# A walk through edits to a minibinder against FliS

An arginine stood out on one helix of the target, where, in the starting model, it paired with binder glutamates and lay against a binder leucine. The target was FliS from Xanthomonadaceae, a chaperone for flagellin secretion, and the binder was a three-helix protein of 63 residues.

Target sequence: MYPSRGNADAYKSAAIHSGVELPPQRKLALLLSGAIDRIRLAETQIQNGQISEKLTTINTVLTILEALRASLDHDGGGEIADRLSSIYTTAEARLVSANAQNDLEGLRAVVRLLTPIEQAFRQLATPSASEPPTEPPSTPTSRHA

Starting binder sequence: DPELRRKLRRMEELEDELADAGDDDEDVREKSREYVRLMVEAFAEDGDAAASAVFAGLKFLSQ

Modelled complex:
């Protein structure tokens, strides 16, 4: 594959090129980015005394997180799915508490929890970041070994 | 599996530290970078099958 770059690289390139729909990791990153932006909007709404708007904003975030948690395959997803479920559950619980108390620090804590998850899914959506270089340029004679 | 469990345990520690972080933006940024690395590595070790299983329901969310 790497040494023979023809079929494997063409296959991966064709999959990326034909991916008119977003990769799942990119969809997750966008949903999480939208949730984070809304939590930050809710901070501003609290600071401006817009409490009714803040309630609606946080309810939207809770709906996003519940949908993300419900989309996990707990039976087949292994320990990673369990970890994500725990994170989403913790974020939901912290948001409910912060929402009831207009707690700016509580909202900021949730942003700190979700931000690295969003960033991880962004990295997973860019497969070149995790693949080795196609070829070092220095040894022209053989590619195996 | 022992390596994956060790990474997941460290991620759980980082989650608590990030939630309770103070005003030290540099410390938060460093912990966030470690979390990202561990999560990306965990997905790479579990392969495409686990990632596909975790994301199976996403098409229902894109209404």
């Amino acid at each position: 594959m790497y040494p023979s770059r023809g079929n494997a690289d063409a296959y991966k390139s064709a999959a990326i090129h034909s991916g008119v729909e977003l990769p799942p990791q990119r969809k997750l990153a966008l949903l999480l980015s939208g949730a984070i932006d809304r939590i930050r909007l809710a901070e501003t709404q609290i600071q401006n005394g817009q409490i009714s708007e803040k309630l609606t904003t946080i309810n939207t975030v809770l709906t996003i997180l519940e949908a993300l948690r419900a989309s996990l395959d707990h039976d087949g997803g292994g320990e990673i799915a369990d970890r994500l479920s725990s994170i989403y559950t913790t974020a939901e619980a912290r948001l409910v508490s912060a929402n009831a108390q207009n707690d700016l620090e509580g909202l900021r804590a949730v942003v700190r929890l979700l931000t690295p998850i969003e960033q991880a899914f962004r990295q997973l959506a860019t497969p070149s970041a995790s693949e080795p270089p196609t070829e070092p340029p220095s040894t022209p004679t053989s590619r195996h070994a | 599996d022992p390596e994956l469990r060790r990474k997941l345990r460290r991620m759980e520690e980082l989650e608590d530290e990030l939630a309770d972080a103070g005003d030290d933006d540099e410390d938060v940024r460093e912990k966030s970078r470690e979390y990202v690395r561990l999560m990306v590595e965990a997905f790479a070790e579990d392969g495409d099958a686990a990632a596909s299983a975790v994301f199976a329901g996403l098409k229902f969310l894109s209404q």

Every structure and every change in binding described here was predicted by computation, and none was measured. A script made each variant by editing the parent, meaning the best design up to that point, and an edit was carried forward only when its variant was superior by the score.

At the start, binder helix 1 ran past that arginine, Arg83, toward target Arg112. Helix 2 covered the target stretch from Pro116 to Leu124, while helix 3 reached target Pro24, Leu28 and the loop around Gly77.

Variant 1. E15F replaced a helix 1 glutamate that formed a salt bridge with target Arg83 and rested against Ile87 and Leu113. The variant was far inferior by the score, and the starting design remained the parent. Phe15 touched target Ile87, Thr90 and Leu113 but had no charge to offer Arg83. The added nonpolar surface probably could not repay the lost salt bridge, and the bulky ring may have fitted poorly.

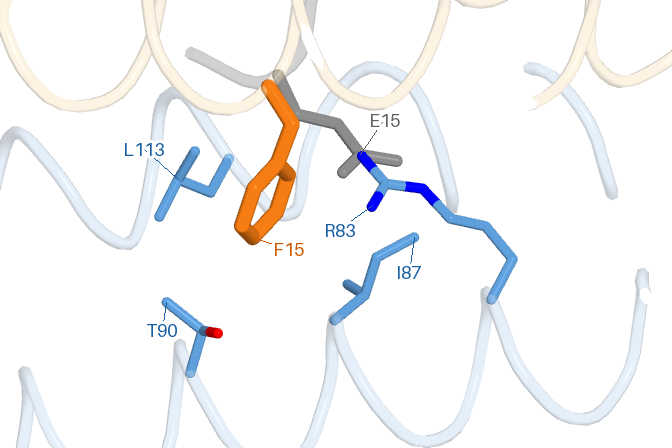
E15F is shown with the old side chain in gray, the new one in orange, and target Arg83, Ile87, Thr90 and Leu113 in blue. In every panel, a dashed line is a polar contact in that particular model; some don't hold up in repeat predictions, and the text doesn't count them.

Variant 2. A19I enlarged a helix 1 alanine that touched target Leu113 and hydrogen-bonded through its backbone to target Arg112. Superior by the score, this variant became the parent. Ile19 kept the same partners, while binder Leu58 lost contact with target Pro24. A larger hydrophobic side chain may have covered Leu113 more fully, although the contacts alone did not explain the gain.

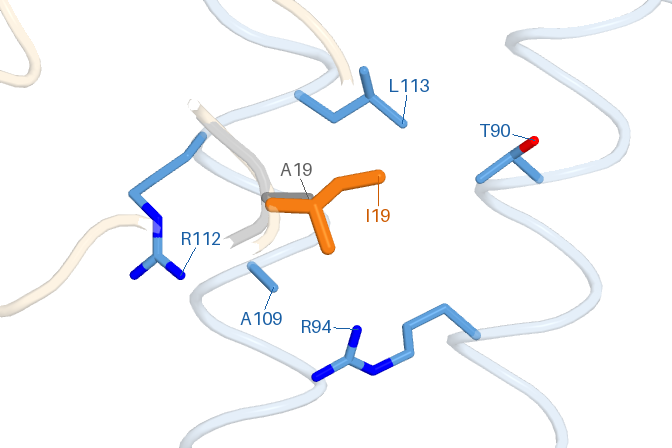
A19I is shown with target Thr90, Arg94, Ala109, Arg112 and Leu113.

Variant 3. Q63R changed the binder's last residue, a glutamine with no lasting contact with the target. The score was essentially unchanged, and the edit was dropped. Arg63 found no steady partner either, which suggested that the extra charge at this end of the chain had little to act on.

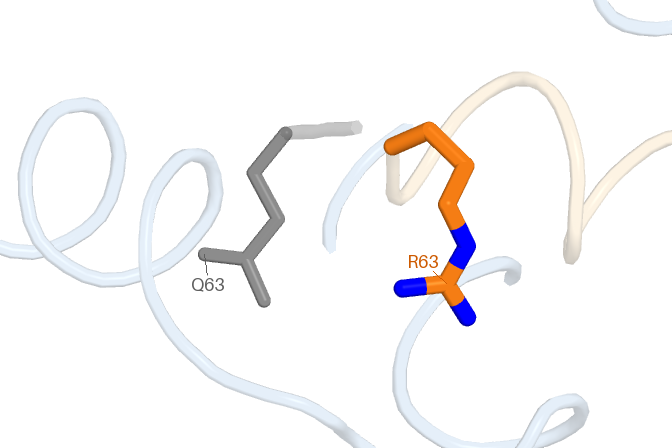
Q63R is shown with the old binder laid onto the new pose and no target residue near enough to draw.

Variant 4. G57S gave a side chain to a helix 3 glycine that only grazed target Ser71. The variant came out level with the parent, which was retained. Ser57 settled against Ser71, and their backbones formed a hydrogen bond. Binder Ala56 and Leu58 gained contacts with target Asp73 and Pro24, respectively, but binder Phe55 left target Leu28 and Phe121. These gains and losses may have cancelled.

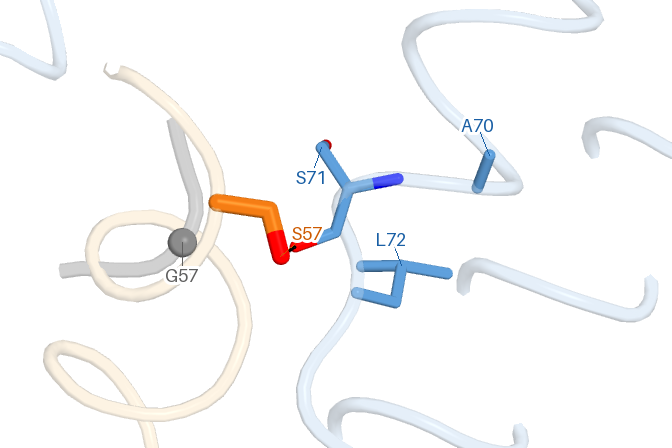
G57S is shown beside target Ala70, Ser71 and Leu72.

Variant 5. F43K put lysine in place of a helix 2 phenylalanine nestled among target Ile80, Phe121 and Leu124. By the score it was far inferior, and it was discarded. Lys43 kept only Leu124. Despite new contacts elsewhere, binder Met39 lost target Ile117 and Phe121, and binder Val40 lost target Ala120. A flexible, charged chain was probably a poor substitute for a ring on this hydrophobic patch, since burying a charge without a partner is costly.

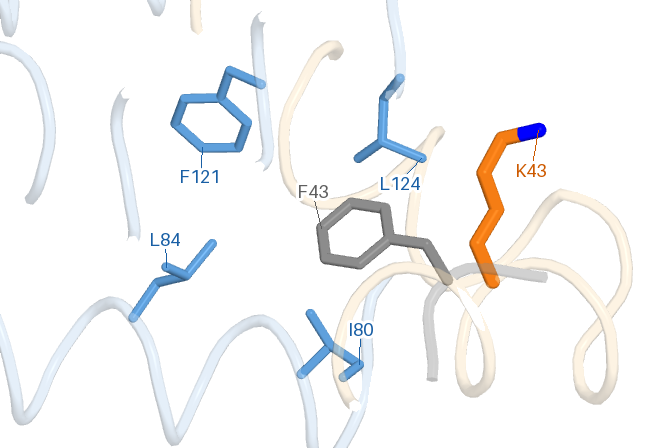
F43K is shown with target Ile80, Leu84, Phe121 and Leu124.

Variant 6. E26R reversed the charge of a helix 2 glutamate that had no regular partner on the target. The result was about even with the parent, so Glu26 stayed. Arg26 also made no sustained contact, and the sign of the charge seemed to matter little here.

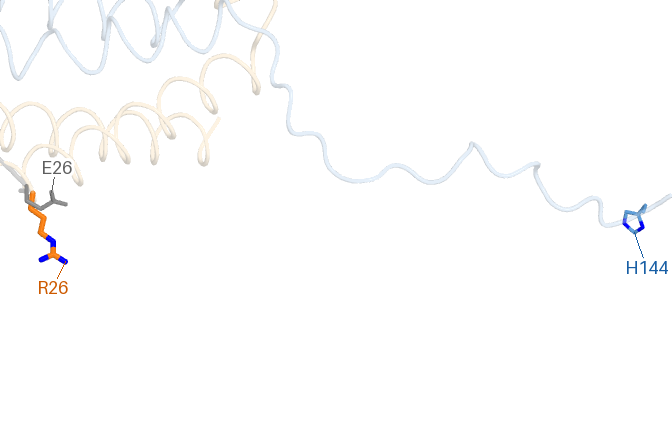
E26R is shown with target His144.

Variant 7. F60R exchanged a helix 3 phenylalanine, which made no steady contact with the target, for arginine. The variant proved superior by the score and became the parent, carrying both A19I and F60R. Arg60 did not engage the target either, but contacts appeared between binder Ser32 and target Pro116, binder Ala42 and target Ile80, and binder Leu58 and target Pro24. The benefit was presumably indirect: a polar residue in place of a possibly exposed ring may have changed how the helices settled.

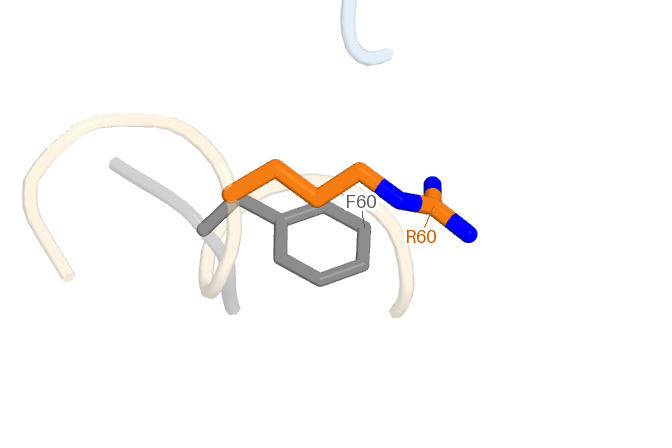
F60R is shown with no target residue close enough to draw.

Variant 8. V54N placed an amide on helix 3 where valine had touched target Leu72, Ala81, Leu84 and Phe121. It was inferior to the parent by the score and was not kept. Asn54 left all of those partners and touched target Leu28 instead. Among other shifts, binder Phe55 lost target Phe121. This nonpolar pocket probably offered little to replace the hydrogen bonds that asparagine makes with water.

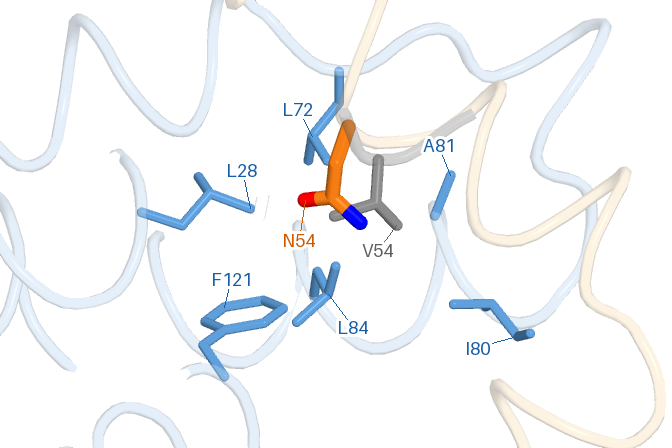
V54N is shown among target Leu28, Leu72, Ile80, Ala81, Leu84 and Phe121.

Variant 9. S62I replaced a serine in the binder's tail that hydrogen-bonded to target Lys27. The score hardly moved, and the parent stood. Ile62 leaned against Lys27 without that bond. Lysine has a long hydrocarbon stem beneath its charged tip, so a nonpolar contact may have stood in for the polar one.

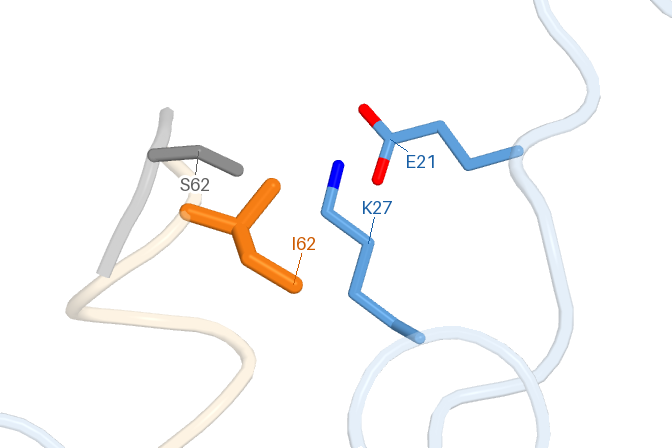
S62I is shown near target Glu21 and Lys27.

Variant 10. E15T shortened the helix 1 glutamate that paired with target Arg83 and touched Ile87 and Leu113. The variant was inferior by the score, so Glu15 remained. Thr15 reached only target Leu113. Threonine and phenylalanine differ greatly in size, yet both gave up the salt bridge and both fell behind their parents, which pointed to the lost charge as a shared cause.

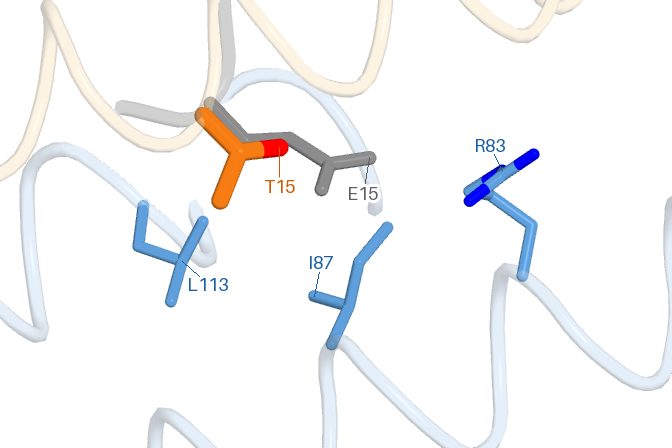
E15T is shown with target Arg83, Ile87 and Leu113.

Variant 11. V40I added a carbon to a helix 2 valine lying against target Ala120, Gln123 and Leu124. Neither superior nor inferior by the score, the variant was set aside. Ile40 kept Gln123 and Leu124 but lost Ala120, and binder Met39 lost target Phe121. The extra bulk apparently found no useful space to fill.

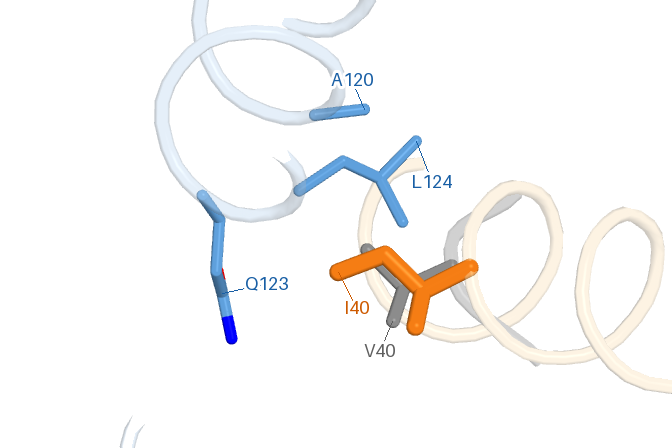
V40I is shown with target Ala120, Gln123 and Leu124.

Variant 12. A53F put a ring on a helix 3 alanine that sat against target Gly77 and shared a backbone-to-backbone hydrogen bond with target Asp73. The outcome was far inferior by the score, and Ala53 was retained. Phe53 touched target Asp73, Gly76 and Gly77, but the hydrogen bond was gone. Binder Val54 also lost target Leu72, Leu84 and Phe121, although binder Leu61 gained target Leu31 and Leu68. The ring probably propped this part of the helix away from the target loop.

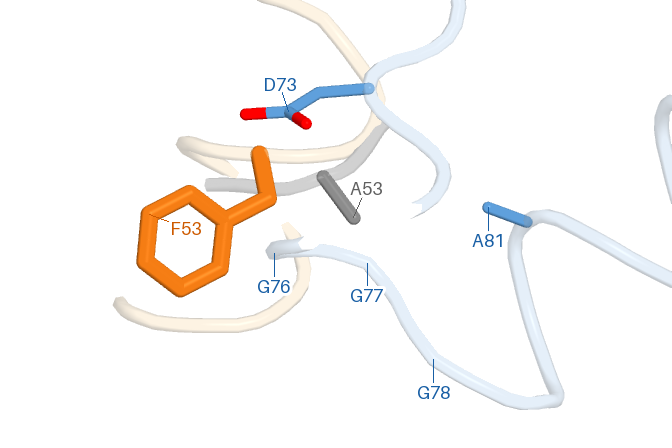
A53F is shown with target Asp73, Gly76, Gly77, Gly78 and Ala81.

Variant 13. A50W introduced tryptophan on helix 3, where alanine had just brushed target Ile80. By the score the variant was inferior, and it went no further. Trp50 lay against Ile80, but binder Ala42 lost its own contact with that residue, and binder Val54 lost target Leu72 and Phe121. The large ring seemed to win its place at the expense of the fit around it.

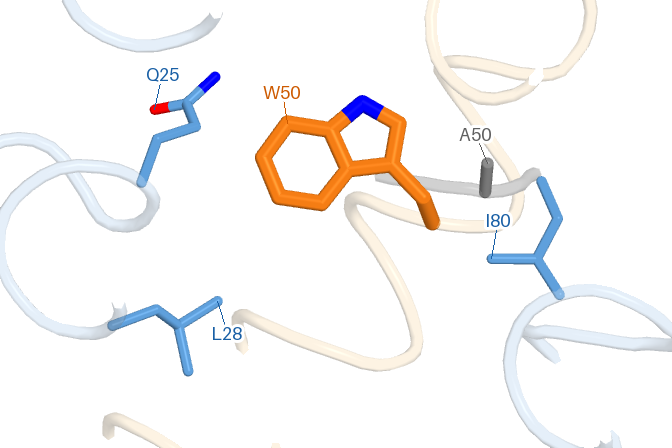
A50W is shown with target Gln25, Leu28 and Ile80.

Variant 14. L8N substituted asparagine for a helix 1 leucine that touched target Glu79, Ile80 and Arg83. The variant roughly matched the parent and did not replace it. Asn8 still touched Glu79 and now hydrogen-bonded to Arg83, while binder Met39 and Ala42 lost target Phe121 and Ile80, respectively. Charged neighbours can accommodate an amide, so the new bond may have offset the reduced packing.

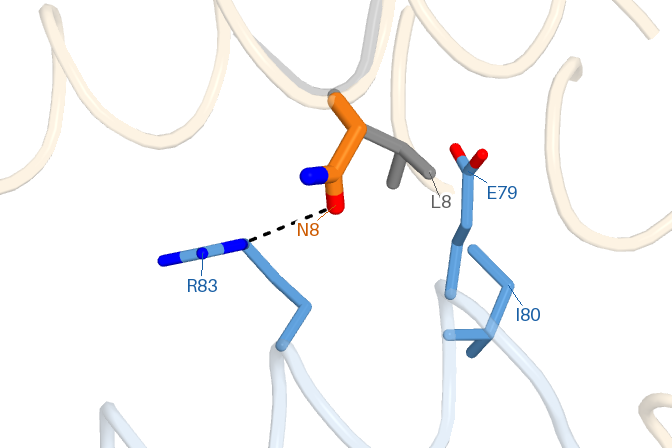
L8N is shown beside target Glu79, Ile80 and Arg83.

Variant 15. Y35F removed the hydroxyl from a helix 2 tyrosine resting on target Pro116 and Ile117. No clear difference emerged in the score, and Tyr35 stayed. Phe35 held both partners and added target Ile87, amid some gains and losses elsewhere. The ring, common to both residues, probably did most of the work at this position.

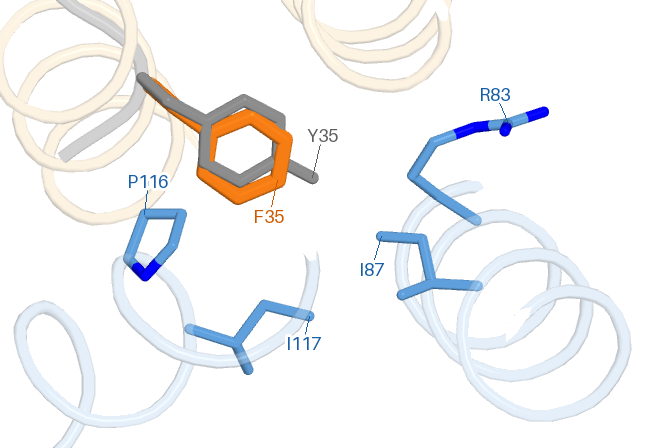
Y35F is shown with target Arg83, Ile87, Pro116 and Ile117.

Variant 16. V40G removed the helix 2 side chain that met target Ala120, Gln123 and Leu124. The variant was on a par with the parent, which was kept. Gly40 had no persistent contact with the target. Taken with V40I, this suggested that position 40 contributed little to predicted binding despite lying in the interface.

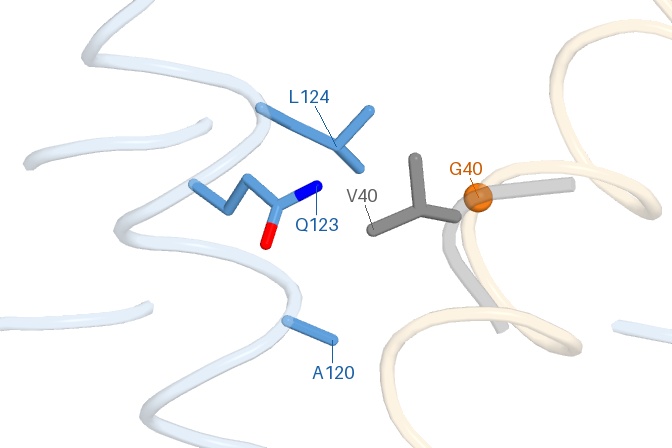
V40G is shown with target Ala120, Gln123 and Leu124.

Variant 17. A42V enlarged a helix 2 alanine that touched target Ile80. The score stayed about the same, and the edit was not adopted. Val42 still touched Ile80. Binder Ala50 and Ala53 gained contacts along the target loop, while Ala53 lost its hydrogen bond to target Asp73 and binder Val54 lost target Leu84 and Phe121. The changes may have balanced. Similar losses had accompanied A53F, so they were unlikely to explain that result by themselves.

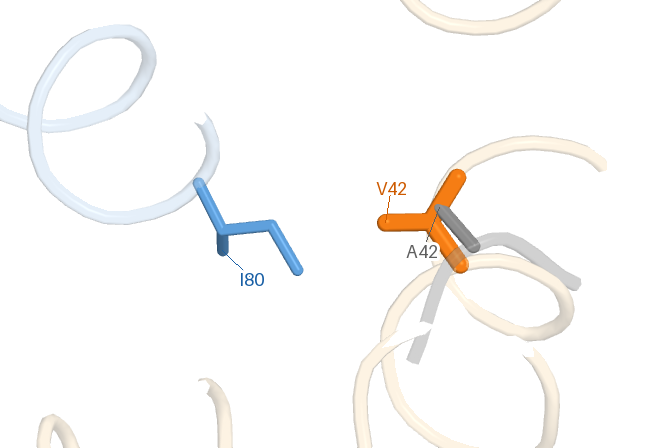
A42V is shown next to target Ile80.

The best design overall was variant 7, which carried A19I and F60R. It was superior to the starting design by the score, and its interface was predicted with confidence.

Final binder sequence: DPELRRKLRRMEELEDELIDAGDDDEDVREKSREYVRLMVEAFAEDGDAAASAVFAGLKRLSQ

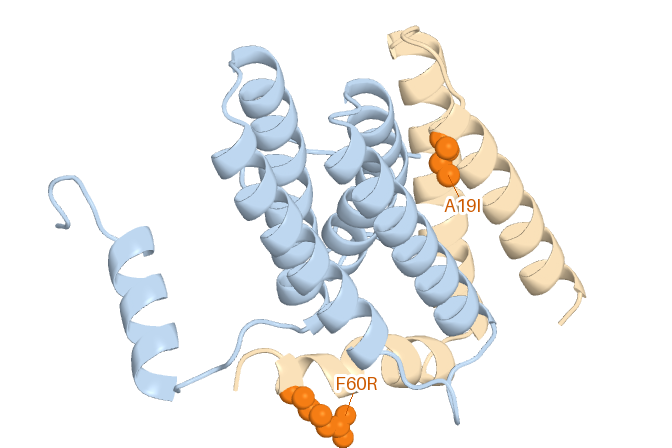
The whole final complex is shown with the target in pale blue, the binder in pale orange, and the side chains changed by A19I and F60R as orange spheres.

Against this target, the predictions favored hydrophobic side chains around target Phe121. Binder Phe43 supplied a ring among target Ile80, Phe121 and Leu124, and binder Val54 supplied a compact nonpolar group by target Leu72 and Leu84. Binder Met39, Phe55 and Leu58 extended this surface but were never edited, so their importance was untested. At binder position 35, either tyrosine or phenylalanine served against target Pro116 and Ile117.

On helix 1, the predictions favored glutamate at position 15, paired with target Arg83, and isoleucine over alanine at position 19, beside target Leu113. On helix 3, they favored small residues at positions 50 and 53, where the binder approached target Ile80 and the glycine-rich loop. They also preferred arginine to phenylalanine at binder position 60, for reasons that no direct contact revealed.

Binder positions 8, 26, 40, 42, 57, 62 and 63 tolerated the edits tried without gaining from them. The changes to avoid, as far as predicted binding went, were removing the negative charge at position 15, placing a charged or polar group at 43 or 54, and crowding a large aromatic ring into 50 or 53.